Minibinder mutations against a Bradyrhizobium RlpA-like protein

A loop phenylalanine, with an arginine and two tyrosines nearby, marked the site on the target, the RlpA-like protein double-psi beta-barrel domain-containing protein from Bradyrhizobium. A 90-residue minibinder met it with its second and third helices. All structures and outcomes here were predicted by a structural model, and none was verified by experiment.

Target: MVLAVVAPPAHAETCIASQYGVGDGYHGRRTASGTRFNTFARDPYTVAHKSRPFGSSVTITNLSNRRSIRAVVTDRGPFVAGRCIDLGRAGADALGMGGTARVSVQ

Starting binder: STKDRLRKLLPNIEPAKLDDVLKQLEDMTKDAVRQYKATGNLAAMEQQLEAIAGGALRQLIKEDPGMSEEKRKEALKLLRKLVQETVEQQ

Backbone model:
């Protein structure tokens, strides 16, 4: 009965996610949105994204294990081709990812 | 050029990796300008531009963790300049 669902949302993207704020000196620094980055934050989780508006919510699904989290965009990055989103340690742990993972971002 | 100054400042970073970071910085800056042209929200664009410069530096530090504080400050100045040059070209 889902044959009438002809197109996925236009905003879904697939990319490589990575982590930041662990061993890179960024934990505790001010984000572009004016808050302090806390790599351990988890209600809400926060992320850096290449283009999504600051303050917007995204759903991130780890494509290897199908775990998902919802996060708020607070910063810009990553600065690596093929990557679109950086997670804090708490979000990465909740997704069950290592240093990187293929993700869907909605 | 600003890119040449960055290359000279940061010799321990592989040139292809540095150039990739700078390409990402330029592409994100162009997108921030496009968003500004669509919304008129100058404050949001200024927030994005600072995030882009700071985030690019964060990536360069990952590529060269031994980068001195003096080099980090100078790199940030040059990254901000490159962002501004990119805005002016739009």
């Amino acid at each position: 009965m889902v044959l009438a669902v002809v197109a996925p949302p236009a905003h879904a993207e697939t990319c490589i996610a990575s982590q930041y704020g662990v061993g890179d000196g960024y934990h505790g620094r001010r984000t572009a949105s004016g808050t302090r980055f806390n790599t351990f934050a988890r209600d809400p989780y926060t992320v850096a994204h290449k283009s999504r508006p600051f303050g917007s919510s995204v759903t991130i699904t780890n494509l290897s294990n199908r775990r998902s989290i919802r996060a708020v965009v607070t910063d810009r990055g990553p600065f690596v081709a093929g990557r679109c989103i950086d997670l804090g340690r708490a979000g990465a742990d909740a997704l069950g990812m290592g240093g990187t993972a293929r993700v869907s971002v909605q | 050029s600003t890119k040449d100054r960055l290359r000279k400042l940061l010799p321990n970073i592989e040139p292809a990796k540095l150039d990739d970071v700078l390409k990402q910085l330029e592409d994100m800056t162009k997108d921030a300008v496009r968003q500004y042209k669509a919304t008129g929200n100058l404050a949001a664009m200024e927030q994005q531009l600072e995030a882009i410069a700071g985030g690019a530096l964060r990536q360069l530090i990952k590529e060269d963790p031994g980068m001195s504080e003096e080099k980090r400050k100078e790199a940030l100045k040059l990254l901000r300049k490159l962002v501004q040059e990119t805005v002016e070209q739009q």

Each design mutated the reference, meaning the best binder so far, which was replaced only by a superior design.

Gln48→Glu changed a helix 3 residue that lay against target Arg76 and hydrogen-bonded to it. Predicted affinity decreased sharply. The glutamate formed a salt bridge with Arg76, but binder Ile52 lost its contact with that arginine. The charge pair probably did not repay the lost packing.

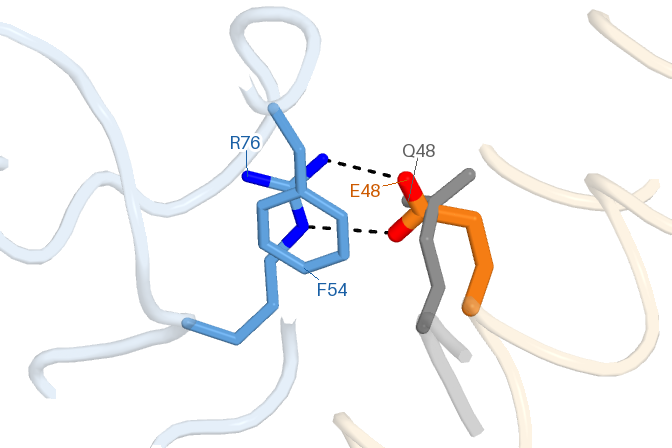
Gln48→Glu, with the old side chain gray, the new one orange, and target Phe54 and Arg76 blue. Dashes in these pictures mark polar contacts in a single prediction; the text counts only contacts that most of the models share.

Further along helix 3, Gln59→Asp replaced a side chain resting on target Phe79. This design was far inferior by the score. The aspartate hydrogen-bonded to the Phe79 backbone but sat near target Asp86, so charge repulsion may have outweighed the new bond.

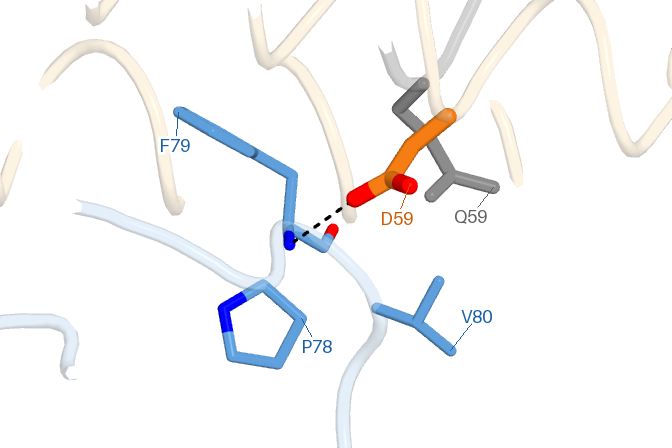
Gln59→Asp beside target Pro78, Phe79 and Val80.

Ile52→Asn altered the helix 3 residue lying against target Arg76 and Phe79. A large decrease in predicted affinity followed. The binder could no longer be placed reliably, suggesting that this spot needed nonpolar packing.

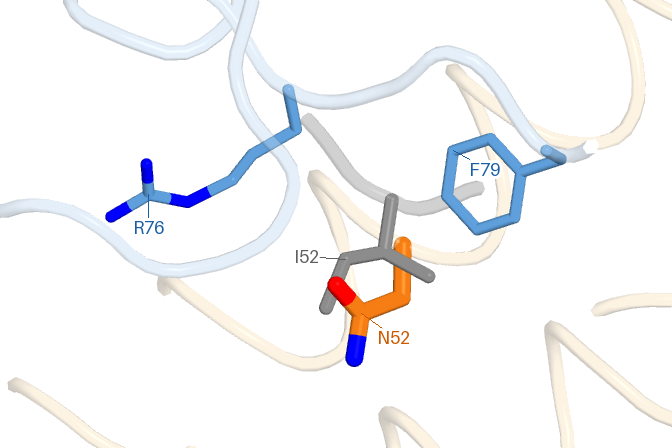
Ile52→Asn with target Arg76 and Phe79.

Its neighbor, which touched target Ala32, Phe54 and Arg76, received Ala51→Lys. The design was far inferior by the score. No dependable complex emerged, probably because a long, charged side chain could not fit where a methyl group had.

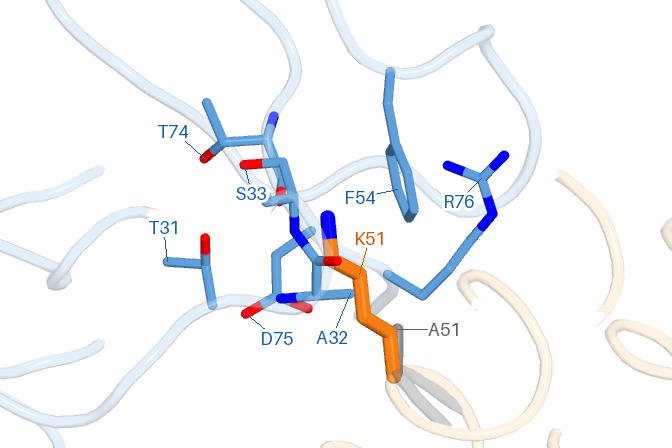
Ala51→Lys laid onto the reference pose, near target Ala32, Phe54 and Arg76.

In helix 2, Gln35→Ile replaced a residue hydrogen-bonded to the backbone of target Ser51. Predicted affinity decreased greatly. Isoleucine made no lasting contact, and binder Gln48 and Ile52 stopped packing against target Arg76; both losses may have mattered.

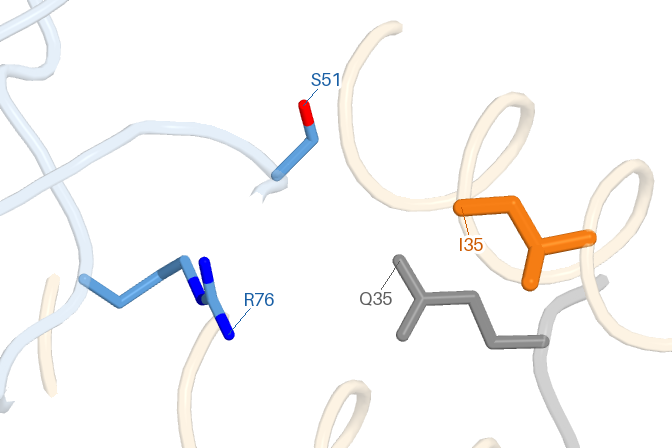
Gln35→Ile with target Ser51 and Arg76.

Asp31→Thr, Ile52→Trp, Arg58→Phe and Gln59→Ile came together. Asp31 in helix 2 had grazed target Ser51, Ile52 and Gln59 had shared target Phe79, and Arg58 had reached from helix 3 to target Tyr20, Tyr26 and the Arg76 backbone. By the score, the combination was far inferior. Its binding geometry was uncertain; the bulky tryptophan might have crowded the interface, but no mutation was isolated.

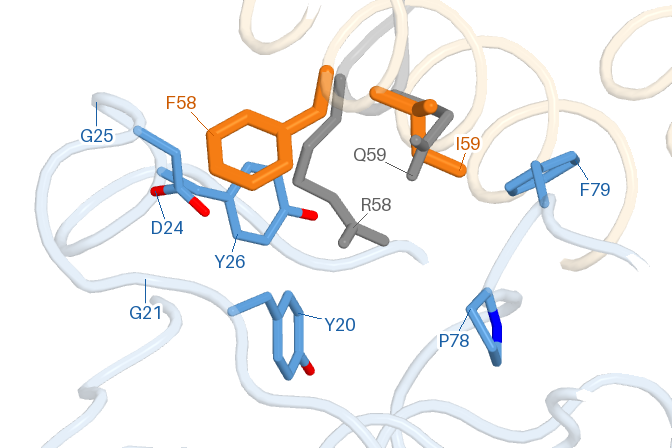
Arg58→Phe and Gln59→Ile laid onto the reference pose, near target Tyr20, Tyr26 and Phe79.

Gln35→Glu returned to the partner of target Ser51. Predicted affinity decreased, though less than with isoleucine. Glutamate also made no stable contact, plausibly because neither replacement could donate a hydrogen bond as the amide could.

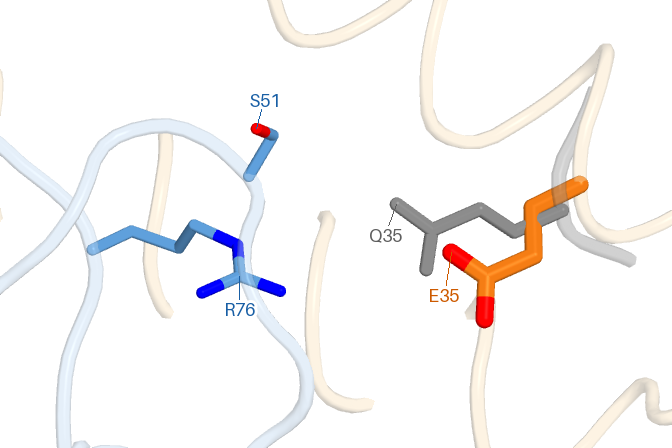
Gln35→Glu with target Ser51 and Arg76.

Another design combined Arg5→Glu, Asp20→Glu, Gln24→Ile and Lys62→Gln. Arg5 in helix 1 had lain outside the interface. In helix 2, Asp20 had hydrogen-bonded to the target's Ala81 backbone, and Gln24 to target Lys50 while touching Phe79 and Val80. Lys62 in helix 3 had sat near target Arg83. Predicted affinity increased, and all four mutations entered the reference. Glu20 kept the backbone bond, Ile24 covered target Phe79 and Val80, and binder Val21 also reached Phe79. Better nonpolar packing and relief of the lysine's repulsion were both plausible causes, but could not be separated.

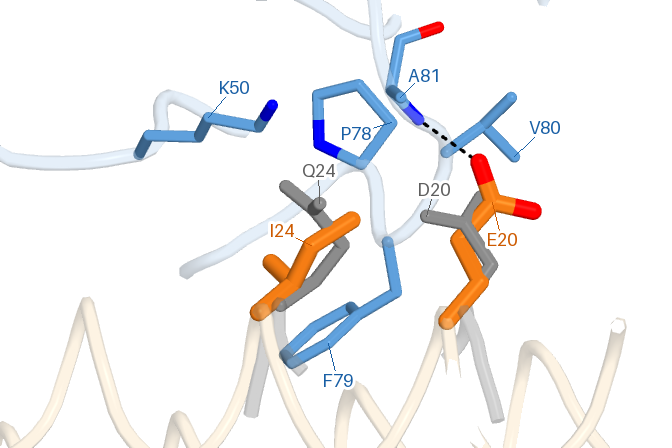
Gln24→Ile and Asp20→Glu with target Lys50, Phe79, Val80 and Ala81.

Val21→Asn, Gln47→Phe, Arg58→Asp and Gln59→Arg followed. Val21 and Gln59 had touched target Phe79, Gln47 in helix 3 had met target Ser33 and Phe54, and Arg58 had formed a salt bridge with target Asp75. The result was far inferior by the score. The binder docked differently, with Phe47 against target Thr35, Pro44, Thr46 and Thr74, and Asp58 against target Phe54. Positions 21 and 59 lost hold of Phe79, which likely contributed.

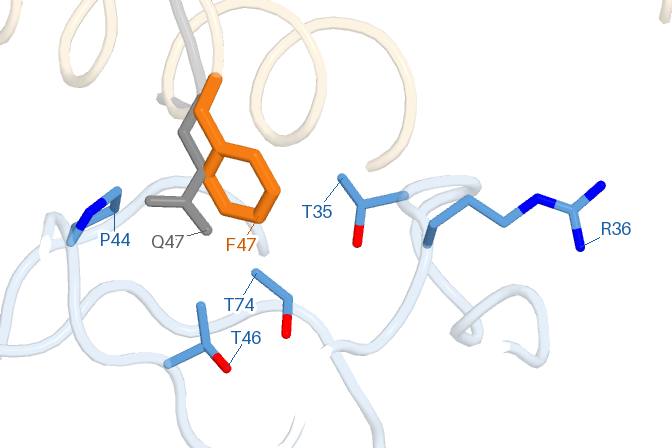
Gln47→Phe with the old binder laid onto the new pose, near target Thr35, Pro44, Thr46 and Thr74.

Arg58→Ala alone trimmed the side chain that contacted target Tyr20, Tyr26, Asp75 and the Arg76 backbone. The design was superior by the score and became the reference. Alanine kept only Tyr26, while binder Ile24, Gln47 and Gln48 gained contacts with target Lys50, Gly34 and Ala32, respectively. The contacts did not readily explain the gain, since the salt bridge and the bond from binder Gln35 to target Ser51 both disappeared.

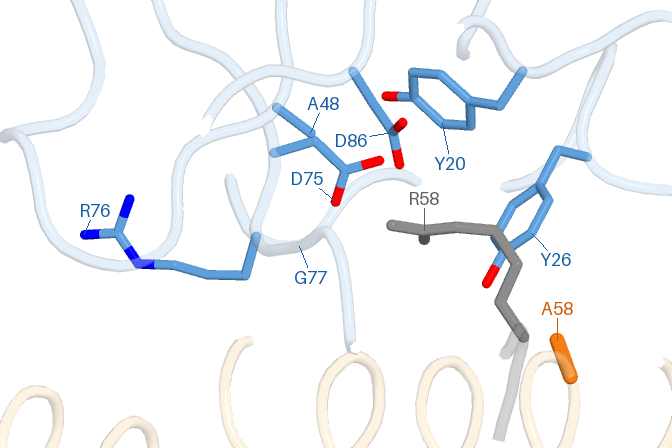
Arg58→Ala with target Tyr20, Tyr26, Asp75 and Arg76.

Leu25→Met changed a helix 2 residue that only brushed target Phe79. Predicted affinity decreased steeply. No reliable placement was found, which so faint a contact could hardly explain; leucine may have supported the binder's own helix packing.

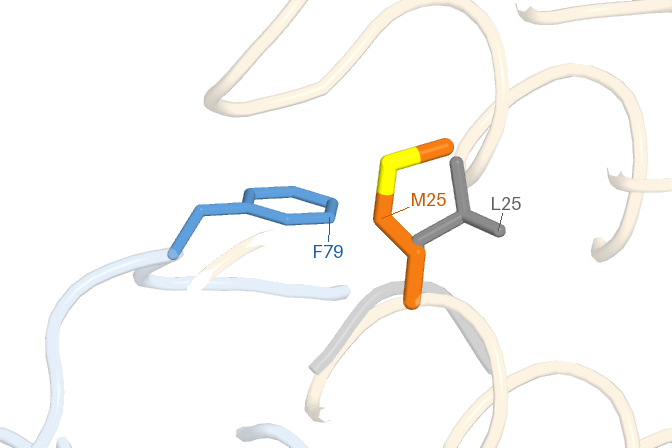
Leu25→Met laid onto the reference pose, beside target Phe79.

Gly55→Arg added a side chain where helix 3 had skimmed target Tyr26 and Phe79. Predicted affinity increased, and the mutation was carried forward. The arginine lay against target Tyr20, Tyr26, Asp75 and Phe79, hydrogen-bonded to the Arg76 backbone and formed a salt bridge with Asp86. This aromatic, acidic pocket apparently suited a flat, positively charged group, and position 55 seemed a better entry to it than position 58 had been.

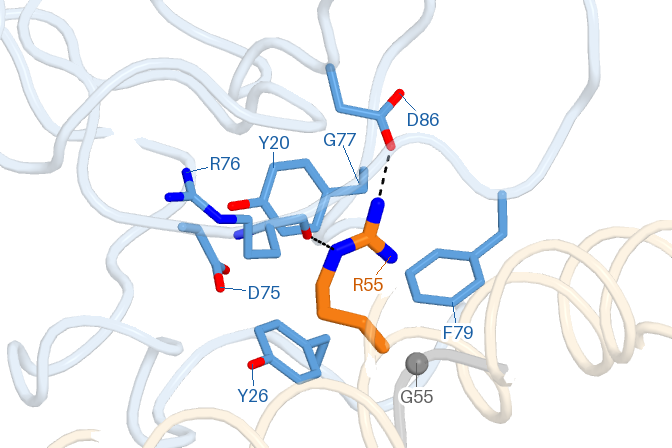
Gly55→Arg with target Tyr20, Tyr26, Asp75, Arg76, Phe79 and Asp86.

Val21→Thr, Gln48→Arg, Ala56→Gln and Gln62→Met were applied together. Val21 and Ala56 had rested on target Phe79, Gln48 on target Ala32 and Phe54, and Gln62 had hydrogen-bonded to target Asp24 and the Gln19 backbone. This design proved far inferior by the score. It had no trustworthy bound arrangement. Added polarity around Phe79, positive charge near target Arg76 and lost hydrogen bonds were all possible causes.

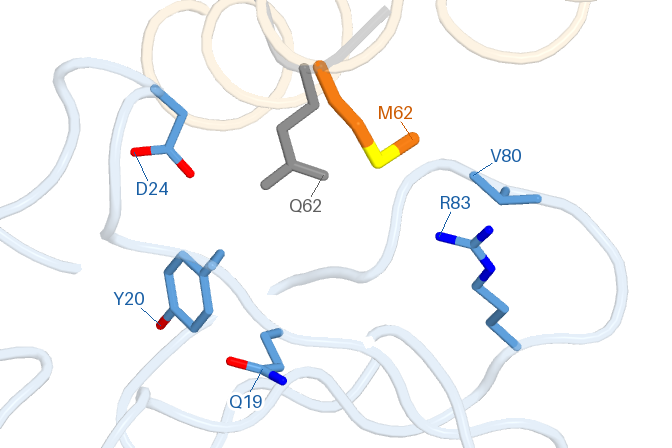
Gln62→Met laid onto the reference pose, near target Gln19, Asp24 and Arg83.

Arg55→Val exchanged the residue that reached target Tyr20, Tyr26 and Asp86. There was a large decrease in predicted affinity. Valine met target Val72 and Thr74 instead, presumably lacking both the length and the charge for the pocket.

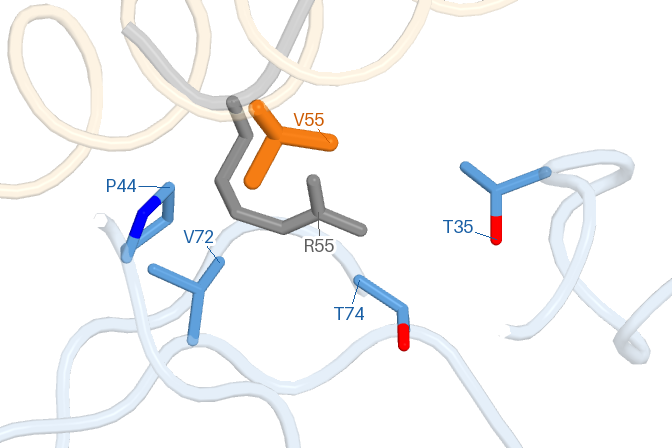
Arg55→Val with the old binder laid onto the new pose, near target Val72 and Thr74.

The next design carried Glu20→Asp, Ala56→Gly, Ala58→Asn and Leu76→Asn. Glu20 had touched target Val80 and Ala81, Ala56 target Phe79, and Ala58 target Asp24 and Tyr26, while Leu76 in helix 4 had grazed target Arg29. Predicted affinity was essentially unchanged, and the reference stayed. Gly56 nearly lost Phe79, Asn58 kept Tyr26, and binder Arg55 gained a salt bridge with target Asp75, so small effects may have cancelled.

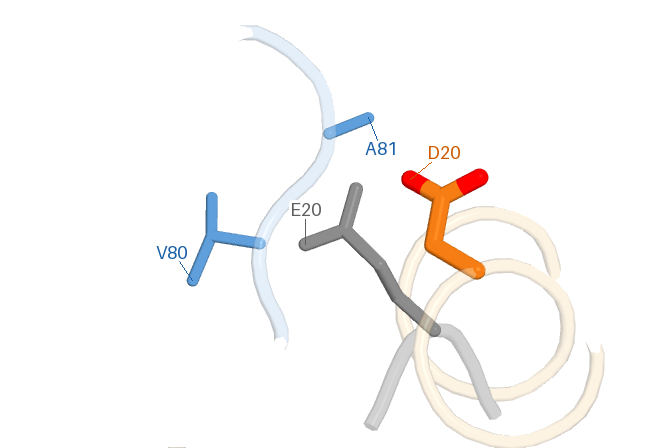
Glu20→Asp, one of four mutations, with target Val80 and Ala81.

Glu20→Asp by itself shortened the side chain lying on target Val80 and Ala81. The design was about level by the score and was not kept. Aspartate only brushed Ala81, implying that this packing contributed little.

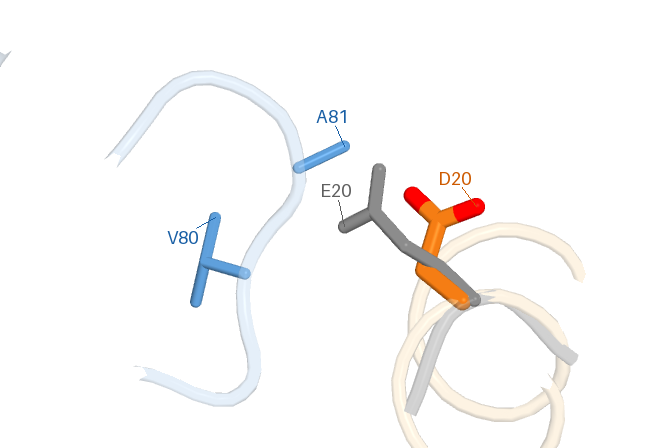
Glu20→Asp alone, with target Val80 and Ala81.

Gln47→Glu, Gly54→Lys, Arg55→Gly and Ala58→Arg all fell in helix 3. Gln47 had hydrogen-bonded to the target's Thr31 backbone, Gly54 had skimmed target Tyr26 and Arg29, Arg55 had filled the pocket, and Ala58 had touched target Asp24 and Tyr26. Predicted affinity decreased greatly. The binder shifted, Glu47 met target Ser33 and Phe54, and Lys54 found no steady partner. Arg58 reached the target's tyrosines and Asp75 but not Phe79 or Asp86. That fitted a preference for arginine at 55, although the other mutations could have shared the blame.

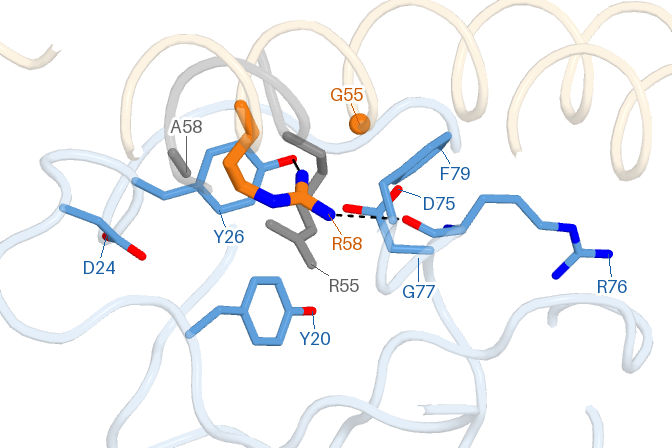
Arg55→Gly and Ala58→Arg with target Tyr20, Tyr26, Asp75 and Phe79.

Val21→His, Met28→Ser, Gln59→Tyr and Ile61→Lys made up another design. The first three positions had all touched target Phe79, with Met28 in helix 2 also spanning target Lys50, Arg76 and Gly77; Ile61 had met target Asp24. By the score it was far inferior. The binder had no clear position on the target, perhaps because the surface around Phe79 was disrupted in several places.

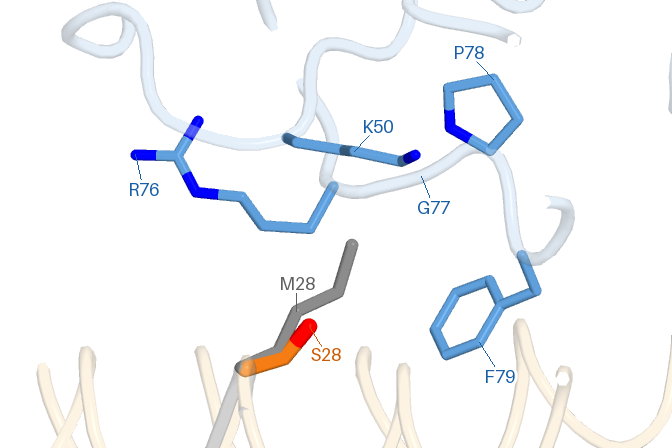
Met28→Ser laid onto the reference pose, near target Lys50, Arg76, Gly77 and Phe79.

The best design overall carried Arg5→Glu, Asp20→Glu, Gln24→Ile, Gly55→Arg, Arg58→Ala and Lys62→Gln. It was far superior to the start by the score, and its interface was predicted with confidence.

Final binder: STKDELRKLLPNIEPAKLDEVLKILEDMTKDAVRQYKATGNLAAMEQQLEAIAGRALAQLIQEDPGMSEEKRKEALKLLRKLVQETVEQQ

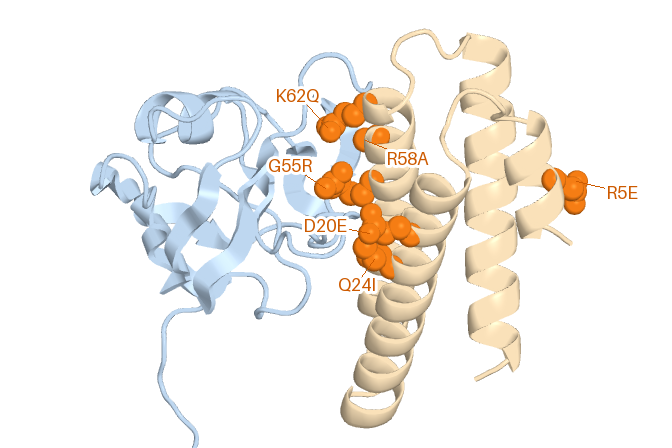
The final complex, with the target pale blue, the binder pale orange, and side chains that differ from the start as orange spheres.

The predictions favored a binder that surrounded target Phe79 with mostly nonpolar side chains: Val21, Ile24, Leu25 and Met28 from helix 2, with Ala56 and Gln59 from helix 3. They also favored arginine at binder position 55, reaching past target Tyr20 and Tyr26 to Asp86, with a small residue at 58. Elsewhere on the binder, they preferred a small side chain at 51, a nonpolar one at 52 and glutamine at 35 and 48, while neutral amides at 47 and 62 supplied hydrogen bonds. Position 20 accepted either acidic residue. The changes to avoid, by these predictions, were a long charged residue at 51, an acid at 48 or 59, methionine at 25, and loss of the arginine at 55.